Our starting design is a 76-residue helical minibinder, set against a bacterial nucleotidyl transferase of the AbiEii/AbiGii toxin family.

Target: MKFDPVEICAVLSEESVDFVVLGGFAAVIHGSSLPTEDIDVIPSREWANLERLAHALTRLDAKIRISGDAVATTLDAGFIENMPHMLNLVTKYGDLDLTFTPSGALKDYEAWRAQARQAQLRDGLVVTVASLDDIIASKQAANRPKDQRALPYLESLRDELRRQSNE

Starting binder: MSIDELSDEEWEAIEVLLEELVRIAREYLTEEARKKLNRKFAKIFVRQFFEENDVPLDDELAEELADEFAKKLEKQ

Co-folded model of the target and the binder:
Amino acid sequence: MKFDPVEICAVLSEESVDFVVLGGFAAVIHGSSLPTEDIDVIPSREWANLERLAHALTRLDAKIRISGDAVATTLDAGFIENMPHMLNLVTKYGDLDLTFTPSGALKDYEAWRAQARQAQLRDGLVVTVASLDDIIASKQAANRPKDQRALPYLESLRDELRRQSNE
Amino acid sequence: MSIDELSDEEWEAIEVLLEELVRIAREYLTEEARKKLNRKFAKIFVRQFFEENDVPLDDELAEELADEFAKKLEKQ
């Protein structure tokens, strides 16, 4: 199975899903060379958006991912609404992790969107990407072993990007 | 694996994660949604949350922890 996060974003965008890209792929969009094997997004939990998200998930042939296995279930808006924290999926374009309450101070989609920026992934595809500052703060709060390994690099990347912007 | 097979250290780590998941569920699920929560959803919550914290669960342990999660959530 080939991981193609750009195609995942394309389907979400075609269905007009409101979402912010975060995590490792968001760092890649900011210039990170760290490898990533999934894409993390935080979607709006407004009901209309959950309906659009459910339609996008159907197009993606999304299934619940547990220990690398795919578990088929109906992923409608009601199901998504009842997942309080996260919903890890496998799609035909690879792993997609929905995050509703990321670690740290930013509690929801609107908080994550506040400092997000738009990034063009290809002609006709623009996505909203979490700021590198917010990605770093969230990893600091989560403080898992994988976060500890990534943070020094990401902090250096942030500092370099800030220096370039001030020039 | 069953809960009875866990070391004291393993159980302590598991209980911390379980209580954190209960806290999250109480904050983000309405009382109505908590009443609709069934074992299928509870098992998914528990398995995915524990895997994100580097504690993968086999099917039997996931079932037992889903039961404990639901019990803790209902106490309020």
């Amino acid at each position: 199975m080939k991981f193609d996060p750009v195609e995942i974003c394309a389907v979400l965008s075609e269905e007009s899903v409101d979402f912010v890209v975060l995590g490792g792929f968001a760092a890649v969009i900011h210039g990170s060379s760290l490898p990533t094997e999934d894409i993390d997004v935080i979607p709006s939990r407004e009901w209309a958006n959950l309906e659009r998200l459910a339609h996008a998930l159907t197009r993606l042939d999304a299934k619940i991912r547990i220990s690398g296995d795919a578990v088929a279930t109906t992923l409608d808006a009601g199901f998504i609404e009842n997942m309080p924290h996260m919903l890890n999926l496998v799609t035909k374009y690879g792993d997609l992790d929905l995050t509703f309450t990321p670690s740290g101070a930013l509690k929801d989609y609107e908080a994550w969107r506040a400092q997000a920026r738009q990034a063009q992934l290809r002609d006709g595809l623009v996505v909203t990407v979490a700021s590198l500052d917010d990605i770093i703060a969230s990893k600091q709060a989560a403080n898992r072993p994988k976060d500890q390994r990534a943070l020094p690099y990401l902090e250096s990347l942030r500092d370099e990007l800030r220096r370039q912007s001030n020039e | 694996m069953s809960i009875d097979e866990l070391s004291d250290e393993e159980w302590e780590a598991i209980e911390v994660l379980l209580e954190e998941l209960v806290r999250i569920a109480r904050e983000y699920l309405t009382e109505e949604a908590r009443k609709k929560l069934n074992r299928k959803f509870a098992k998914i919550f528990v398995r995915q949350f524990f895997e994100e914290n580097d504690v993968p669960l086999d099917d039997e342990l996931a079932e037992e922890l889903a039961d404990e999660f639901a019990k803790k959530l209902e106490k309020q």

All structures here are modeled, so every effect on binding is a prediction, not a measurement.

The binder leans mostly on its third helix. Its Phe41, Ile44, Phe45 and Phe49 cover a largely nonpolar target surface made of Ile64, Phe79 and the stretch from Asn82 to Met86. Its Gln48 and Glu51 hydrogen-bond to target backbone, while Glu52 pairs with the target's Arg144 and Lys146. Each trial alters the best design so far, which we call the template.

## Trial 1: position 41

We begin with Phe41 to Gln, which is predicted to bind more tightly than the template. In the binder's third helix, the phenyl ring simply rests on the target's Phe79. Glutamine keeps that contact, reaches Met83 and hydrogen-bonds to the Phe79 backbone, so its polar tip may supply something the ring cannot. Gln41 is carried forward.

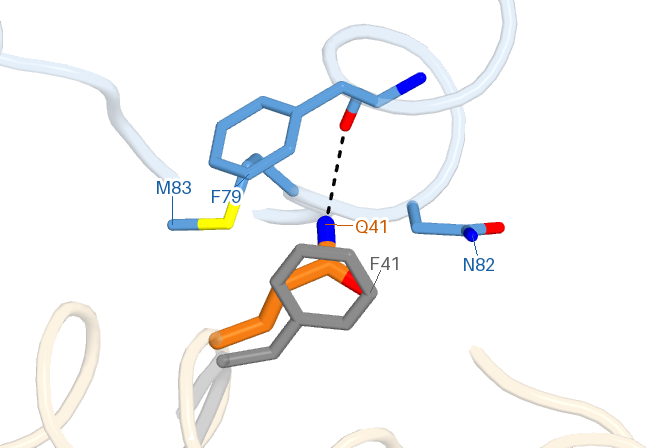
Phe41 to Gln near target Phe79 and Met83, with the old side chain gray, the new one orange and target residues blue. Here and below, any dashes link polar atoms that lie close in one sampled model; some don't hold up in repeat predictions, and the text doesn't count them.

## Trial 2: positions 28 and 52

Given Tyr28 to Trp and Glu52 to Asp, predicted binding stays level. On the first helix, tryptophan keeps the target's Thr101 and trades Pro84 for Phe100. The shorter aspartate still bonds to target Asn88 but loses Met86 and the Arg144 salt bridge. Gains and losses may cancel, and the template stands.

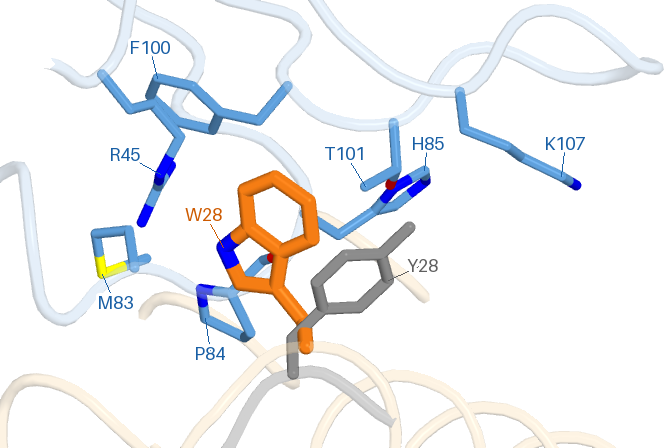
Tyr28 to Trp near target Pro84, Phe100 and Thr101.

## Trial 3: positions 41 and 51

Gln41 to Met and Glu51 to Lys, placed in the template, weaken predicted binding sharply. The model finds no reliable pose. Methionine cannot repeat glutamine's hydrogen bond, and lysine reverses the charge of a residue bonded to the target's Ser67. Either could be responsible.

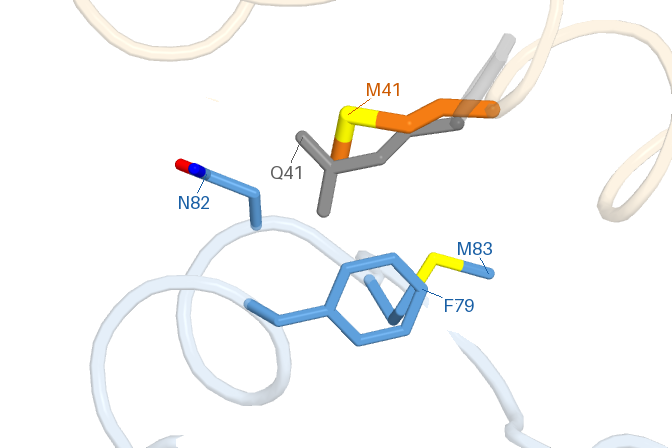
Gln41 to Met beside target Phe79, Asn82 and Met83.

## Trial 4: positions 41 and 51

We try Gln41 to Val with Glu51 to Ser, and binding drops in the model. The placement is again uncertain. Both side chains are shorter and may fall short of the target's Phe79 and Ser67, but we cannot separate their effects.

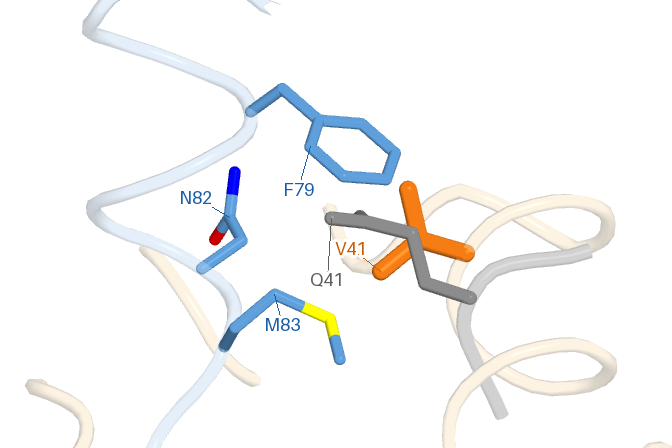
Gln41 to Val beside target Phe79, Asn82 and Met83.

## Trial 5: positions 28 and 41

Next come Tyr28 to Leu and Gln41 to Leu, with predicted binding indistinguishable from the template's. Leu28 keeps the target's Pro84 and Thr101 and adds His85. Leu41 stays on Phe79 but gives up Met83 and the backbone bond. That bond therefore seems dispensable, at least alongside Leu28. Neither substitution is kept.

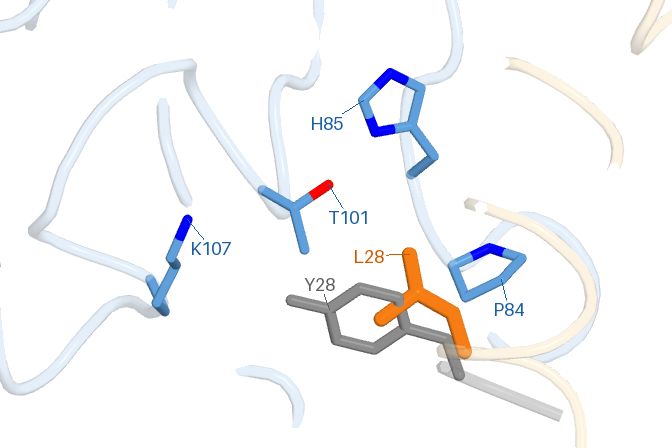
Tyr28 to Leu near target Pro84, His85 and Thr101.

## Trial 6: position 48

With Gln48 to Thr, expected binding falls. Glutamine reaches from the third helix to the backbones of Arg65 and Asn88, both in target strands. The variant has no dependable pose, but threonine is plausibly too short to span those partners.

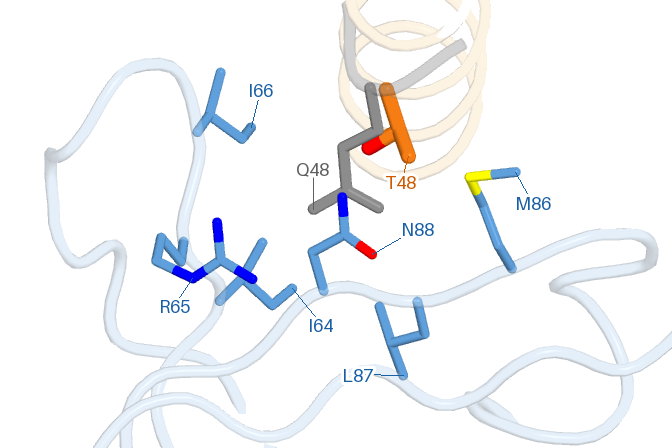
Gln48 to Thr near target Arg65 and Asn88.

## Trial 7: position 48

Putting Gln48 to Glu into the template shifts predicted binding far in the unfavorable direction. The model cannot place this binder confidently. Glutamate has glutamine's shape, but it lacks the amide's hydrogen-bond donor and brings a charge up to the target backbone. Length alone appears insufficient here.

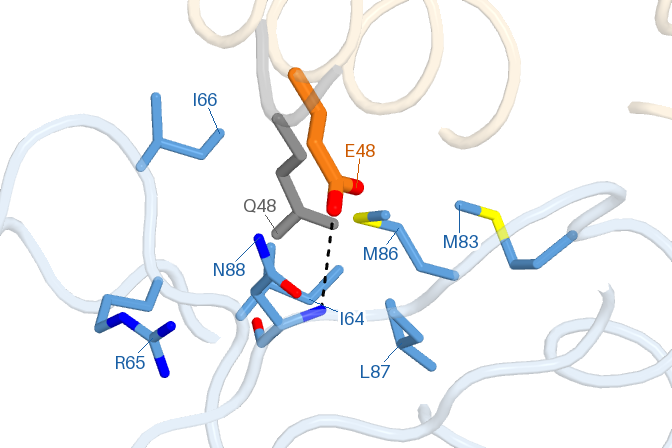
Gln48 to Glu near target Arg65, Met86 and Asn88.

## Trial 8: positions 41 and 44

We try Gln41 to Phe with Ile44 to Leu, and modeled binding drops steeply. No trustworthy pose emerges. Restoring phenylalanine reverses a favorable substitution, while leucine moves the branch point of a side chain fitted against the target's Ile64 and Phe79. That may spoil the fit, though the leucine is not tested alone.

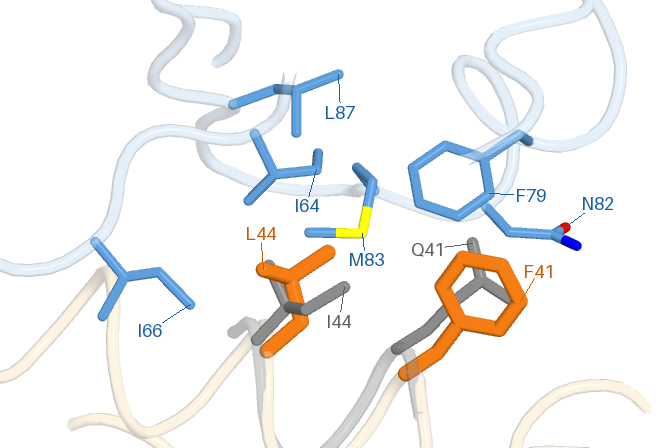
Gln41 to Phe and Ile44 to Leu, laid onto the template's pose near target Ile64, Phe79 and Met83.

## Trial 9: positions 33 and 70

Now take Ala33 to Gln and Ala70 to Ser, a variant expected to bind more tightly than the template. Neither alanine has a lasting target contact. Gln33, in the second helix, just grazes the target's Glu81 and Asn82, while Ser70, in the fourth, makes no steady contact. The binder's Phe45 also picks up target Met86. These small changes do not settle which substitution helps, and both are carried forward.

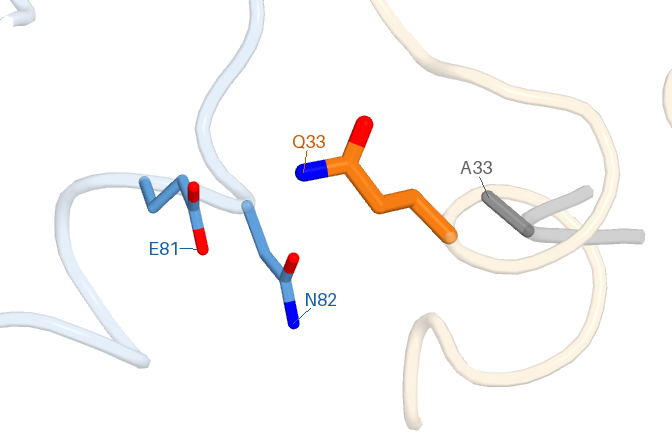
Ala33 to Gln near target Glu81 and Asn82.

## Trial 10: positions 37 and 48

Given Leu37 to Arg and Gln48 to Asn, computed binding falls a long way. In a binder loop, arginine replaces leucine's packing on target Asn82 with a bond to its backbone. Asparagine retains glutamine's contacts, including the backbone bonds to Arg65 and Asn88. The contacts do not explain this loss.

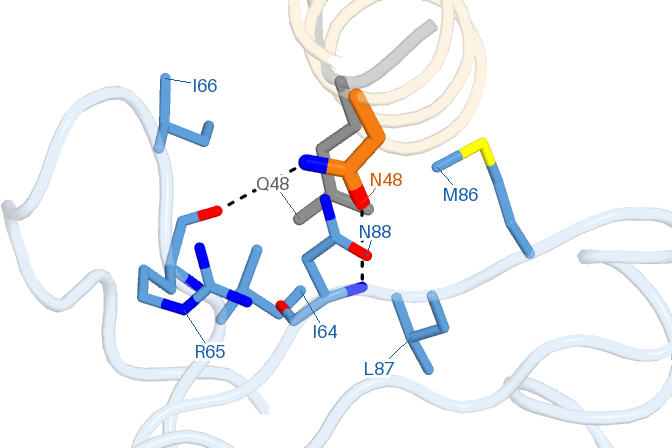
Gln48 to Asn near target Arg65, Met86 and Asn88.

## Trial 11: position 48

Gln48 to Arg, placed in the template, greatly weakens predicted binding. There is no convincing pose to inspect. Arginine can donate hydrogen bonds, but it is longer, charged and a poor acceptor. The site seems to suit a neutral amide of glutamine's length.

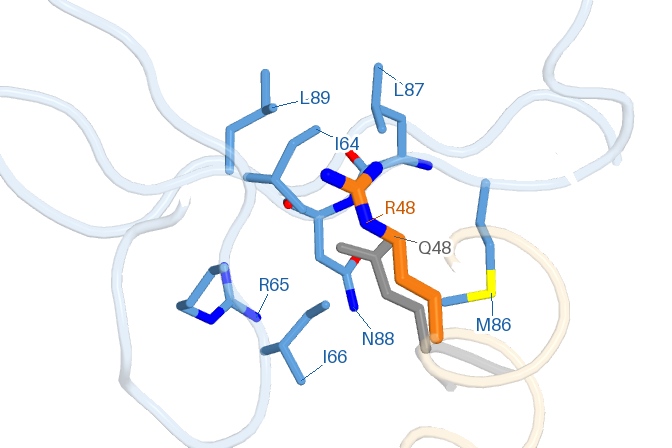
Gln48 to Arg, laid onto the template's pose near target Arg65 and Asn88.

## Trial 12: position 40

We try Lys40 to Arg, and binding holds steady in the model. This third-helix residue keeps its hydrogen bond to the target's Thr73 and adds one to the Ala72 backbone. Bonds to this loop may be worth little when water can replace them. Lysine stays.

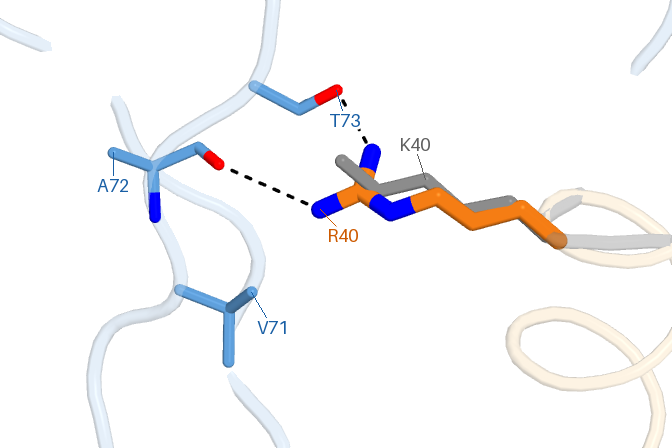
Lys40 to Arg near target Ala72 and Thr73.

## Trial 13: position 14

Ile14 to Ala is predicted to bind much like the template. Neither side chain holds a contact with the target from this spot in the first helix. Elsewhere, the binder's Gln33 gains a bond to target Glu81 and its Phe45 loses Met86, with no apparent net effect. We keep isoleucine.

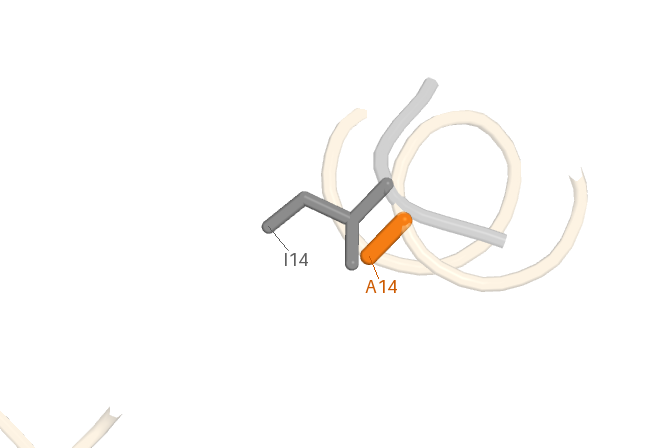
Ile14 to Ala, with no target residue close enough to draw.

## Trial 14: positions 28 and 47

With Tyr28 to Asn and Arg47 to Met, predicted binding rises. Asparagine keeps the target's Thr101, touches Pro84 and bonds to its backbone. Methionine, on the third helix, lies against target Ile66 as arginine did, but without a charge beside that nonpolar side chain. Either change could help, and both join the template.

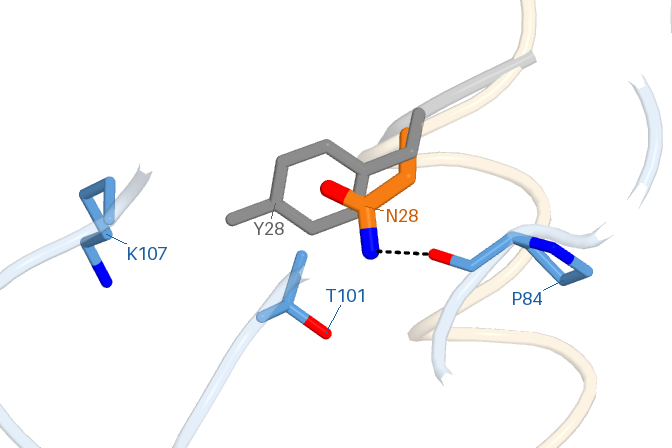
Tyr28 to Asn near target Pro84 and Thr101.

## Trial 15: position 37

Leu37 to Ile leaves expected binding where it was. Isoleucine only brushes the target's Asn82, where leucine sits against it, and the binder's Gln33 gains a bond to target Glu81. This loop position seems to tolerate either shape, and leucine remains.

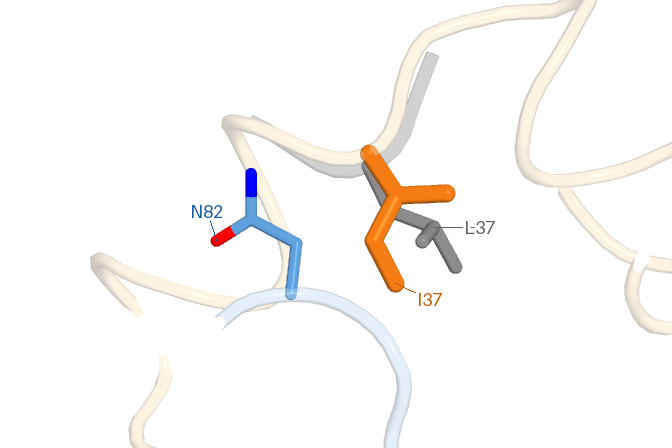
Leu37 to Ile beside target Asn82.

## Trial 16: position 4

We try Asp4 to Ser, and modeled binding is essentially unchanged. This loop residue near the binder's amino terminus has no persistent target contact in either form, so its charge probably matters little. The binder's Phe45 slips off target Met86, and the template is retained.

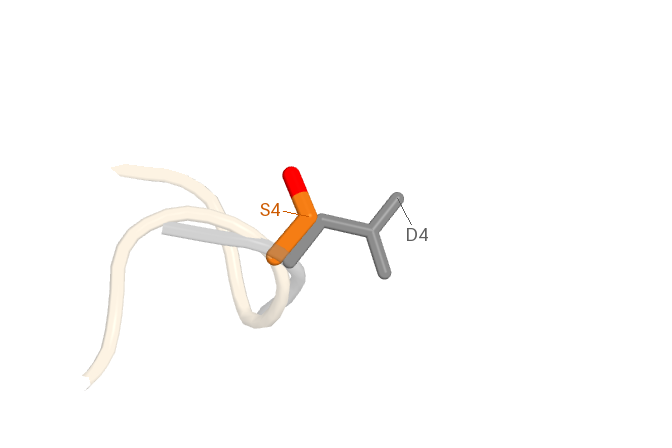
Asp4 to Ser, with no target residue near enough to show.

## Trial 17: position 45

Phe45 to Trp is expected to bind more loosely than the template. From the third helix, tryptophan still covers the target's Pro84 and His85 but exchanges Met86 for Met83. The binder's Asn28 loses its Pro84 backbone bond, and its Gln48 loses Met86. The larger ring may crowd this site.

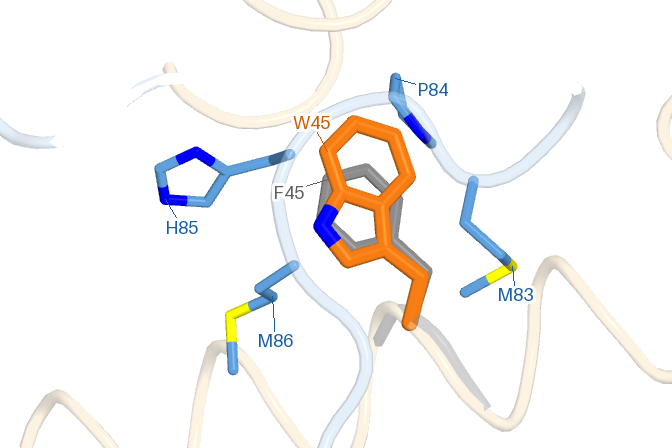
Phe45 to Trp against target Met83, Pro84, His85 and Met86.

## Trial 18: position 45

Given Phe45 to Ile, predicted binding improves. Isoleucine nestles against the target's Met83 and Pro84, releasing His85 and Met86. The binder's Gln33 now bonds to the target's Glu81 backbone, and its Ile44 gains Phe79, while its Lys40 lets go of Thr73.

The Asn28 bond and the Gln48 contact with Met86 vanish here too, so those losses alone cannot explain tryptophan's result. More likely, a compact side chain lets the helix seat better. Ile45 is kept.

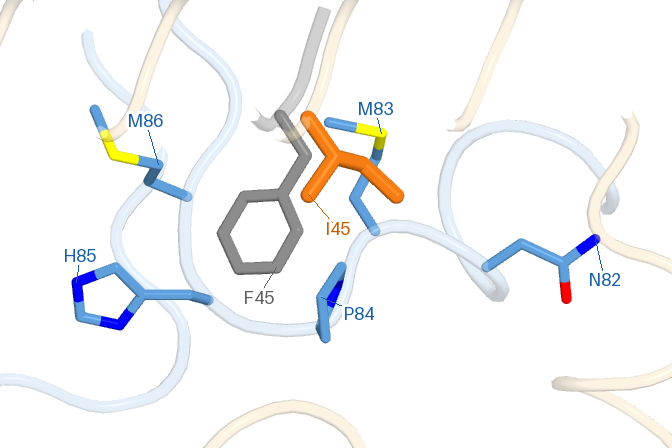
Phe45 to Ile near target Met83, Pro84, His85 and Met86.

## The resulting design

The best design overall carries Tyr28 to Asn, Ala33 to Gln, Phe41 to Gln, Phe45 to Ile, Arg47 to Met and Ala70 to Ser. It has a confidently modeled interface and is predicted to bind far better than the start.

Final binder: MSIDELSDEEWEAIEVLLEELVRIARENLTEEQRKKLNRKQAKIIVMQFFEENDVPLDDELAEELADEFSKKLEKQ

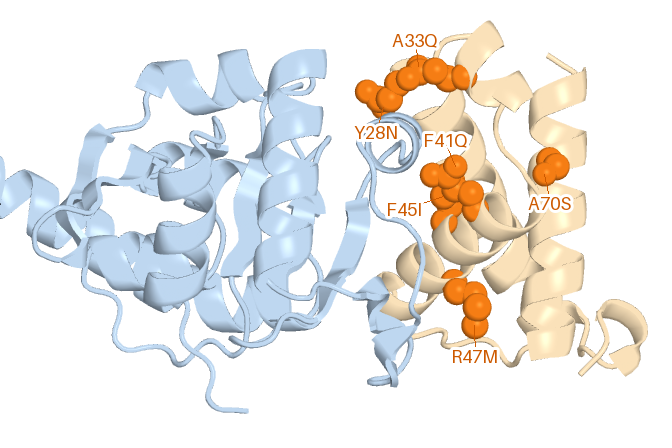
The whole final complex, with the target pale blue, the binder pale orange and side chains that differ from the start as orange spheres.

## What this target wants

The predictions favor a helix that combines compact nonpolar packing with neutral amides reaching the target's backbone. The binder's Gln48, bonded to target Arg65 and Asn88, looks least replaceable. Position 41 prefers glutamine to phenylalanine beside target Phe79, and position 45 prefers isoleucine to an aromatic ring against Met83 and Pro84.

Around these, the favored binder keeps Ile44 on target Ile64 and Phe79, Glu51 at Ser67, and Glu52 by Arg144 and Lys146, although none is varied alone. Asn28 with Met47, and Gln33 with Ser70, are supported only as pairs.

The models argue against threonine or a charge at 48 and against tryptophan at 45, and they advise caution in changing 41 together with 44 or 51. Substitutions tried alone at 4, 14, 37 and 40 offer no predicted gain, even when they add a hydrogen bond.